# Mutating a minibinder against the RimO TRAM domain

The target was the TRAM domain of ribosomal protein uS12 methylthiotransferase RimO from Cereibacter sphaeroides.

Target sequence: AAKVGRRIEVIVDEVDEDGATCRTKADAPEIDGNLFIDEGFKGLAPGDILTVEVEEAGEYDLWGRPV

Starting binder sequence: NRLRMKLSMIGYKVVKAIDAAGSLDAVDDIVSEAFDRVDDILTEAGYSKDQKKEKLDEFQDIADEYLIAKMKDPELAEAARKKLLNIGDIFMNQ

All structures and effects on binding came from a computational model's predictions, and none was measured.

## 1. R4S/V27I

With R4S/V27I in place, the binder was predicted to bind far worse than the starting sequence, which remained the working design. Binder R4, in helix 1, had formed a salt bridge with target D61, while binder V27, in helix 2, had no steady target contact. The mutant could not be placed confidently on the target. Losing the arginine's charge was a plausible cause, but neither mutation was tested alone.

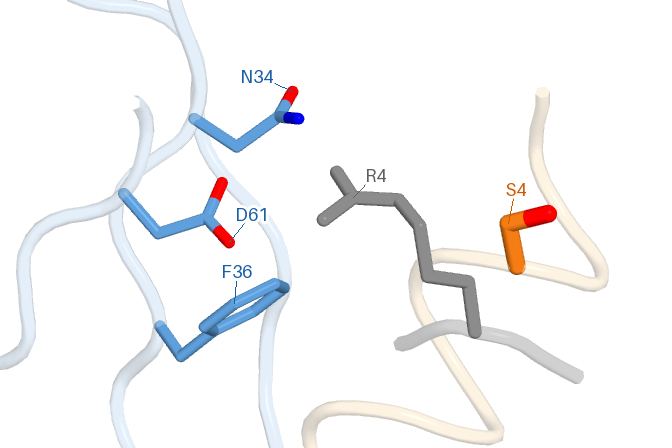
R4S near target N34, F36 and D61, with the old side chain in gray, the new one in orange and target residues in blue. The close-ups each come from a single predicted structure, whose polar contacts are dashed; the text counts only contacts that most of the models share.

## 2. M5D

According to the structural model, M5D greatly increased binding, and this mutant became the working design. Binder M5, in helix 1, had rested against target T21 and F36. Aspartate kept that packing and added a hydrogen bond to target T21, despite lying near the like charge of target E14.

Elsewhere, binder R2 gained hydrogen bonds to target T21 and the backbone of target G19, and binder K13 gained one to the backbone of target D38. This richer polar network probably outweighed the repulsion.

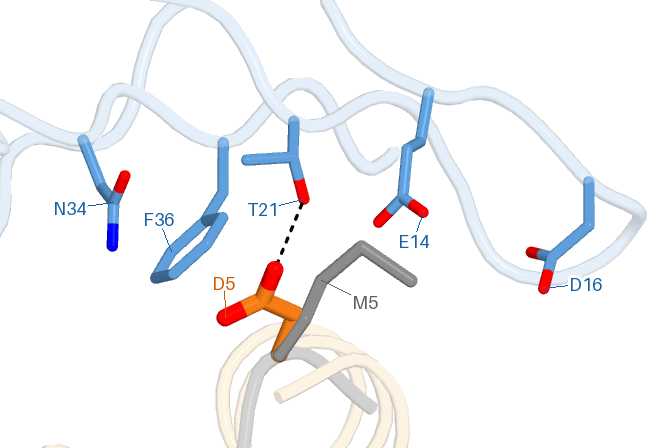
M5D among target E14, D16, T21, N34 and F36.

## 3. D61N

For the binder mutation D61N, predicted binding stayed about level, and the mutation was not kept. The binder's own D61 sat in helix 3, where neither aspartate nor asparagine made steady contact with the target. Removing a charge there apparently mattered little.

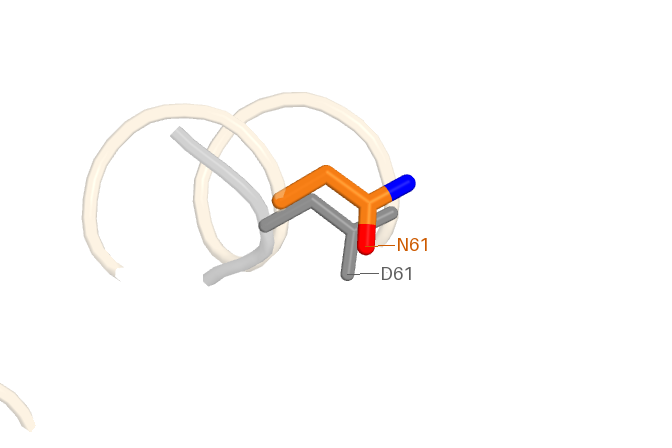
Binder D61N, with no target residue close enough to draw.

## 4. E75K

Carrying E75K, the binder was expected to bind about as well as the working design, which was retained. Although this helix 4 mutation reversed a charge, neither side chain engaged the target. Simply making the binder more positive seemed to offer little, even against an acidic partner.

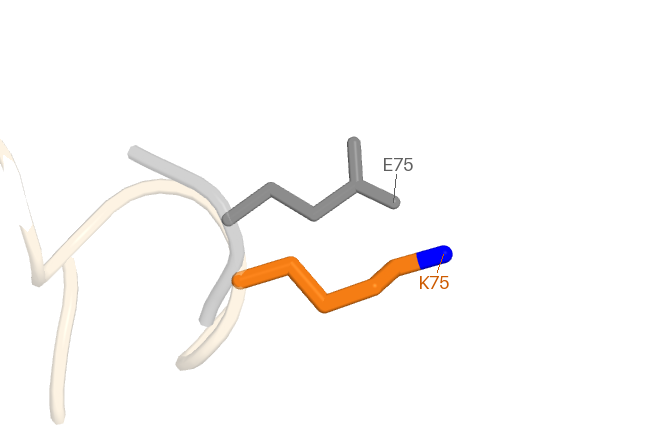
E75K, with no target residue within drawing distance.

## 5. R37K

The model indicated that R37K sharply decreased binding, so it was dropped. Binder R37, in helix 2, had packed against and formed salt bridges with target E17 and D18. Lysine kept only the bridge to target D18. Binder R2 also traded its hydrogen bonds to target G19 and T21 for a salt bridge with target E14.

Because the positive charge was preserved, the result pointed to geometry: arginine's broad guanidinium group can span neighboring carboxylates more readily than lysine's amine.

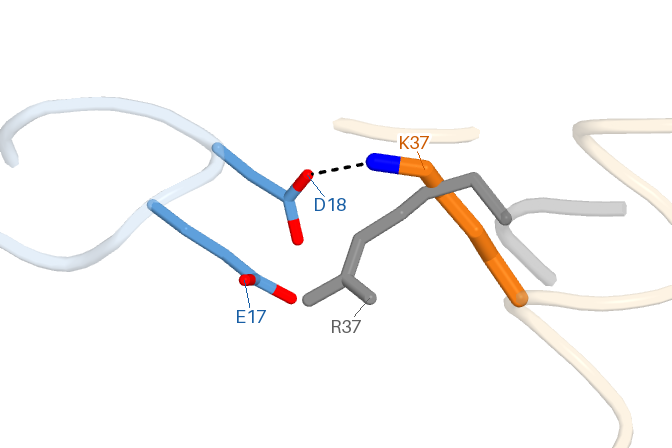
R37K beside target E17 and D18.

## 6. L7F/K82R

Predicted binding moved upward with L7F/K82R, and both mutations joined M5D in the working design. Binder position 7, in helix 1, acquired an aromatic ring, while position 82, in helix 4, stayed positive. Neither touched the target steadily before or after, so the contacts did not explain the gain, and neither mutation could be credited alone.

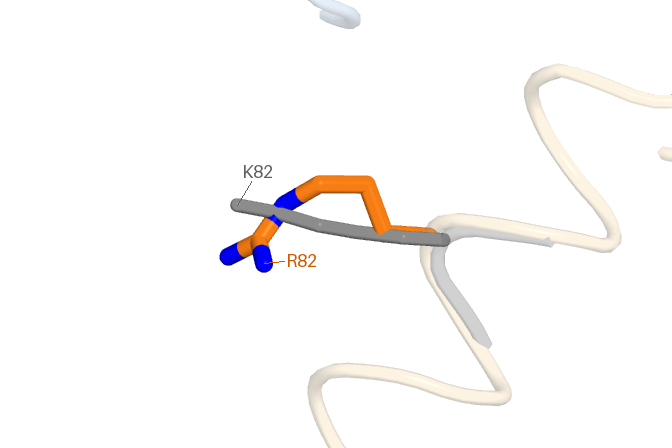
K82R, with no target residue near enough to show.

## 7. R37H/L85Y

With R37H/L85Y, the binder was modelled as binding far worse, and the pair was discarded. At binder position 37, histidine lay against target D18 and hydrogen-bonded to it, but the salt bridges to target E17 and D18 disappeared. In helix 4, binder Y85 packed against target E56 and W63, as leucine had.

Binder S8 also lost its backbone hydrogen bond with target W63, and binder M9 lost contact with target D18 and A20. The shorter, mostly neutral histidine was a reasonable suspect, though the bulkier tyrosine might also have disturbed the fit.

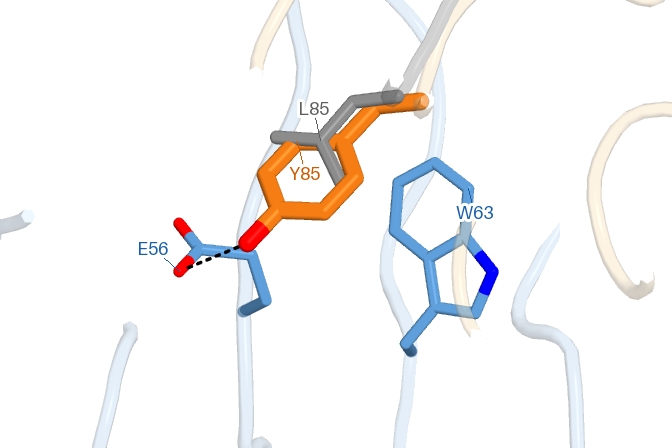
L85Y beside target E56 and W63.

## 8. D5E/M9Y

According to the prediction, D5E/M9Y greatly weakened binding, leaving the working design unchanged. In helix 1, binder D5 had hydrogen-bonded to target T21, and binder M9 had nestled against target D18, G19, A20, T21 and F36. No reliable arrangement of the complex emerged for the mutant. Glutamate's extra length might have spoiled the hydrogen bond, or a rigid tyrosine ring might not have fitted where flexible methionine did.

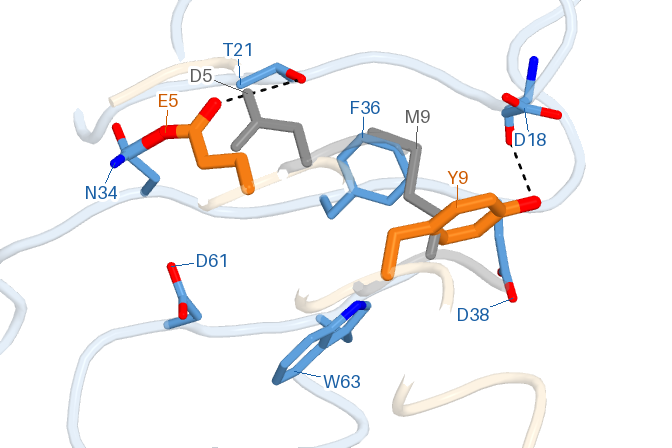
D5E/M9Y, with target residues including D18, T21, N34 and F36.

## 9. S8E/Y12F

For S8E/Y12F, the direction of computed binding was steeply downward, and neither mutation was kept. Both lay in helix 1. Binder S8 had sat against target F36 and made a backbone hydrogen bond with target W63. Binder Y12 had packed against target D38, E56 and W63 while hydrogen-bonding to target E55.

The mutant's placement was too uncertain to read new contacts. Glutamate brought bulk and negative charge toward an acidic surface, and phenylalanine removed a hydroxyl; either could have been responsible.

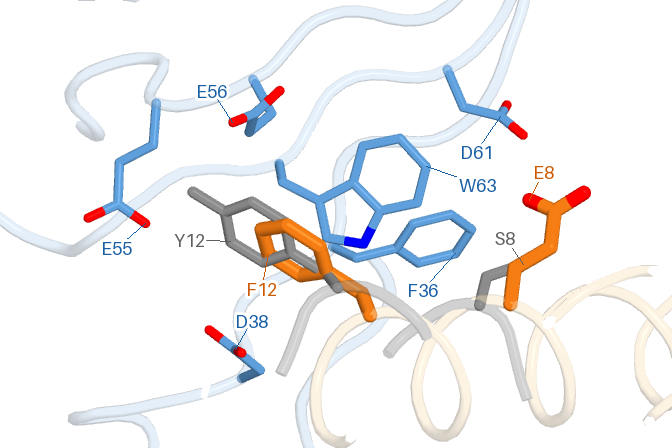
S8E/Y12F among target F36, D38, E55, E56, D61 and W63.

## 10. S8A/R37D

Once S8A/R37D was introduced, the binder was expected to bind far worse, so the working design stood. Binder A8 still touched target F36, but the backbone hydrogen bond with target W63 was gone. Binder D37 made no steady target contact, consistent with an acid being unwelcome beside target E17 and D18.

Other binder residues changed partners: R2 lost its hydrogen bonds to target G19 and T21, D5 gained one to target N34, and D19 came near the like-charged target E56. The charge reversal probably contributed to the decline, although its effect was not isolated.

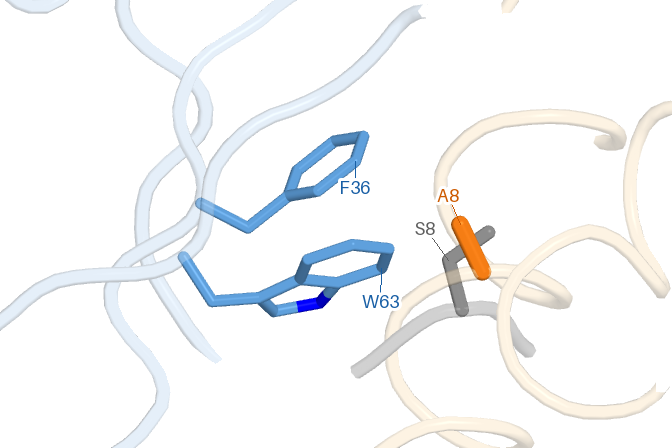
S8A beside target F36 and W63.

## 11. Y12F/D89N

In the structural model, Y12F/D89N strongly reduced binding, and it was set aside. Binder D89, in helix 4, had been close to the negative charge of target D61, so neutralizing it could in principle have eased repulsion. Binder F12, however, lacked the hydroxyl for bonding to target E55. The model found no convincing placement. Both mutants containing Y12F had now fared badly, which cast suspicion on it without separating it from its partners.

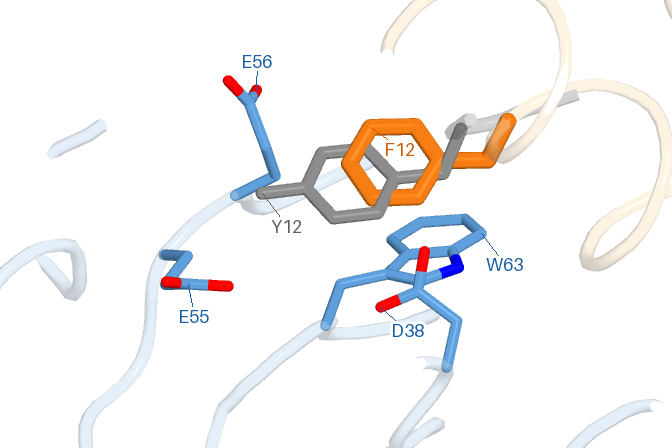
Y12F among target D38, E55, E56 and W63.

## 12. Y12W

Predicted binding fell steeply with Y12W, which was not carried forward. Tyrosine at this binder position had combined ring packing with a hydrogen bond to target E55, whereas the tryptophan mutant gave no dependable bound structure. Aromatic character alone was apparently insufficient, and the site probably favored tyrosine's size and the position of its hydroxyl.

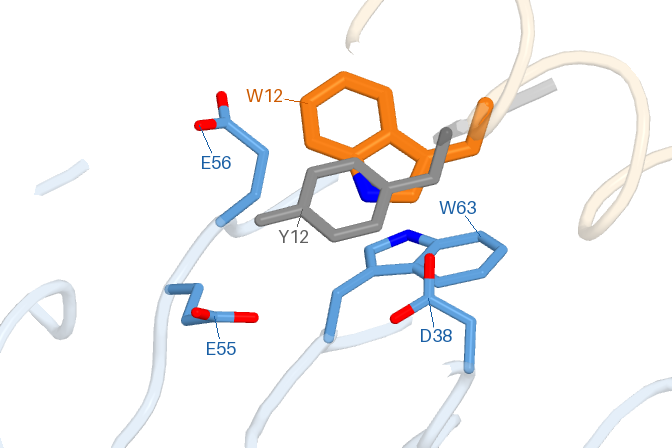
Y12W among target D38, E55, E56 and W63.

## 13. D64K

With D64K in place, the binder was predicted to bind about the same, and the working design was retained. This helix 3 position had no steady target contact as either aspartate or lysine. As with E75K, a positive charge without a partner seemed to add little.

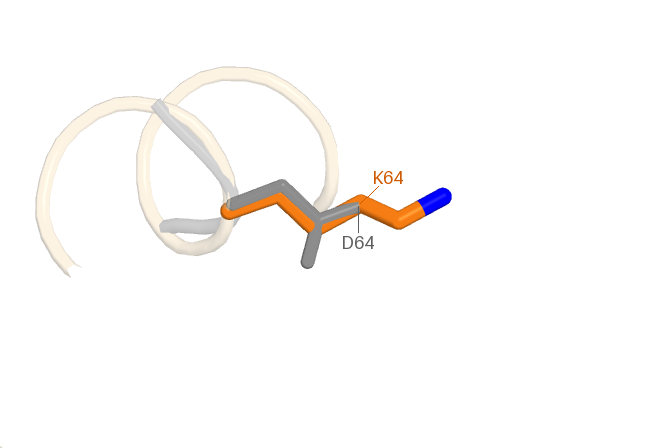
D64K, with no target residue close enough to appear.

## 14. K13N

According to the model, K13N greatly decreased binding, so lysine stayed. Binder K13, in helix 1, had lain against target D38, forming a salt bridge with its side chain and a hydrogen bond with its backbone. The mutant could not be positioned with confidence. Asparagine can form hydrogen bonds, but it probably lacked the reach and charge to replace lysine here.

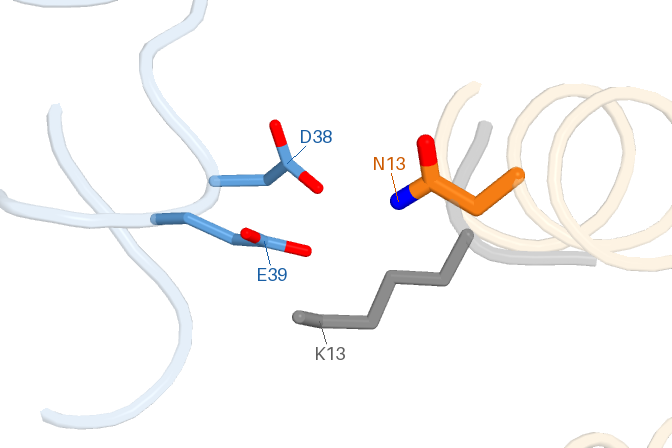
K13N, with the mutant laid onto the earlier design's pose, near target D38 and E39.

## 15. K16N

The computed effect of K16N on binding was sharply downward, and the mutation was rejected. Binder K16, a turn further along helix 1, had formed salt bridges with target D38 and E39. No trustworthy complex was obtained with asparagine. The loss suggested that this acidic target loop favored a long, positive side chain at this position too.

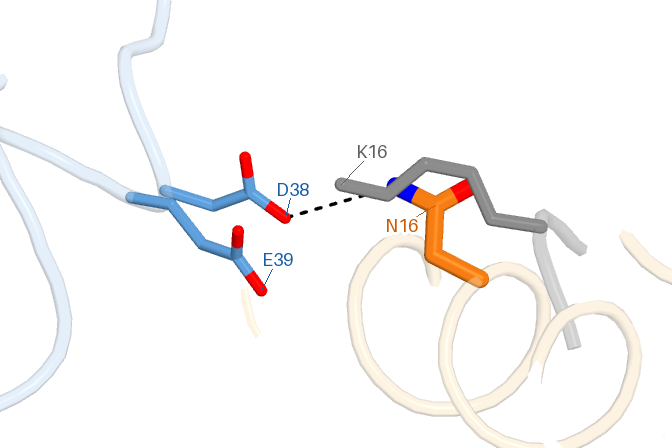
K16N near target D38 and E39.

## 16. K13Q/D89Y

Bearing K13Q/D89Y, the binder was expected to bind far worse, and neither mutation was adopted. Glutamine removed the charge that binder K13 had offered target D38, while tyrosine replaced the binder aspartate near target D61. The mutant's position on the target was uncertain. Losing the lysine's charge fitted the K13N result, but the added bulk at binder position 89 could also have contributed.

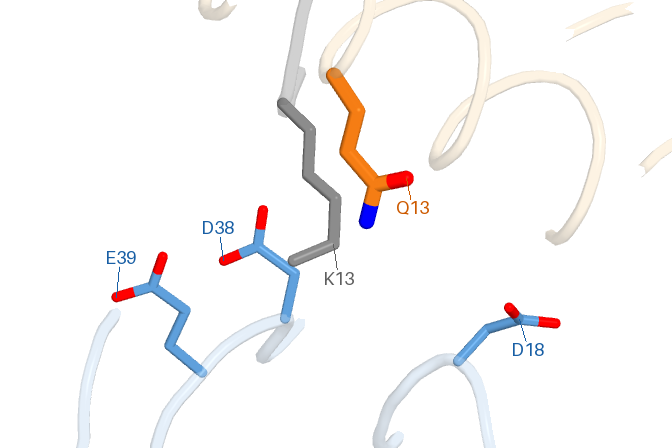
K13Q near target D18, D38 and E39.

## 17. D5V

The model predicted that D5V greatly reduced binding, so the working design kept its aspartate. Binder D5 had packed against target T21 and F36 and hydrogen-bonded to the threonine, whereas the mutant had no well-defined placement. Valine's side chain cannot make that bond, and its branching is less favorable in a helix. Since methionine had also done much worse than aspartate, hydrophobic packing alone seemed a poor substitute here.

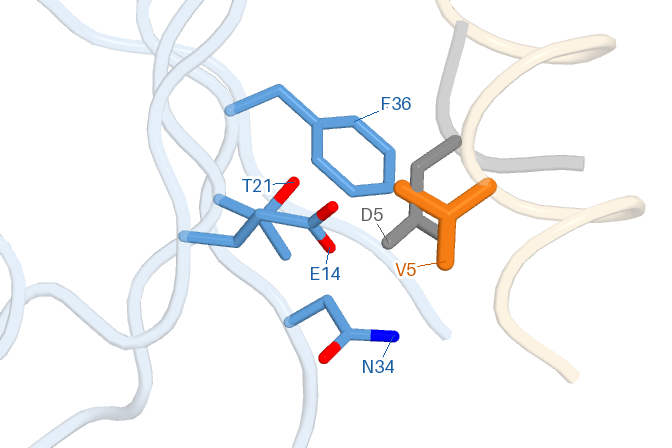
D5V among target E14, T21, N34 and F36.

## The final design and what the target favored

The best design carried M5D/L7F/K82R. It was predicted to bind far better than the starting sequence, and its interface was modelled with confidence.

Final binder sequence: NRLRDKFSMIGYKVVKAIDAAGSLDAVDDIVSEAFDRVDDILTEAGYSKDQKKEKLDEFQDIADEYLIAKMKDPELAEAARRKLLNIGDIFMNQ

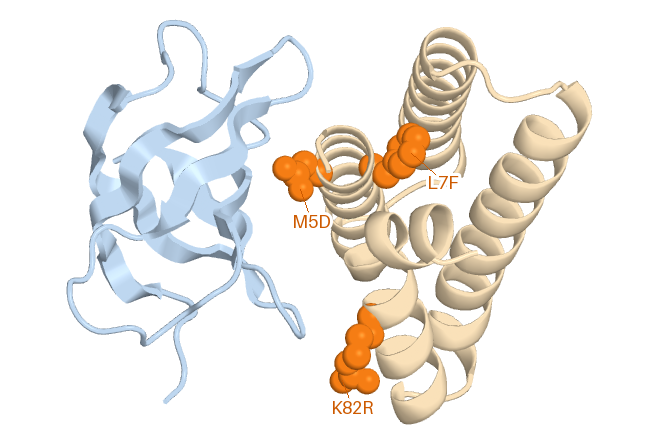
The whole final complex, with the target in pale blue, the binder in pale orange and side chains that differ from the start as orange spheres.

The predictions favored positive side chains placed directly against the target's acidic loops. The clearest cases were binder K13 and K16 at the target's D38–E39 patch, and binder R37 at target E17 and D18, where even lysine fell far short. Binder R2, R4, K6 and R81 supplied further salt bridges, but none was tested alone.

Along binder helix 1, the model preferred a short, hydrogen-bonding aspartate at position 5, facing target T21, and tyrosine at position 12, beside target E55 and W63. Paired mutations gave less certain support to a small serine at position 8 and a flexible methionine at position 9, both against target F36. Binder F7 and R82 helped as a pair for reasons the contacts did not reveal.

The predictions argued against neutralizing binder K13 or K16, replacing binder R37, enlarging the ring of binder Y12, or making binder position 5 hydrophobic. They offered no reward for the charge changes tried away from the interface, favoring instead side chains whose charge, length and shape matched a specific partner on the target.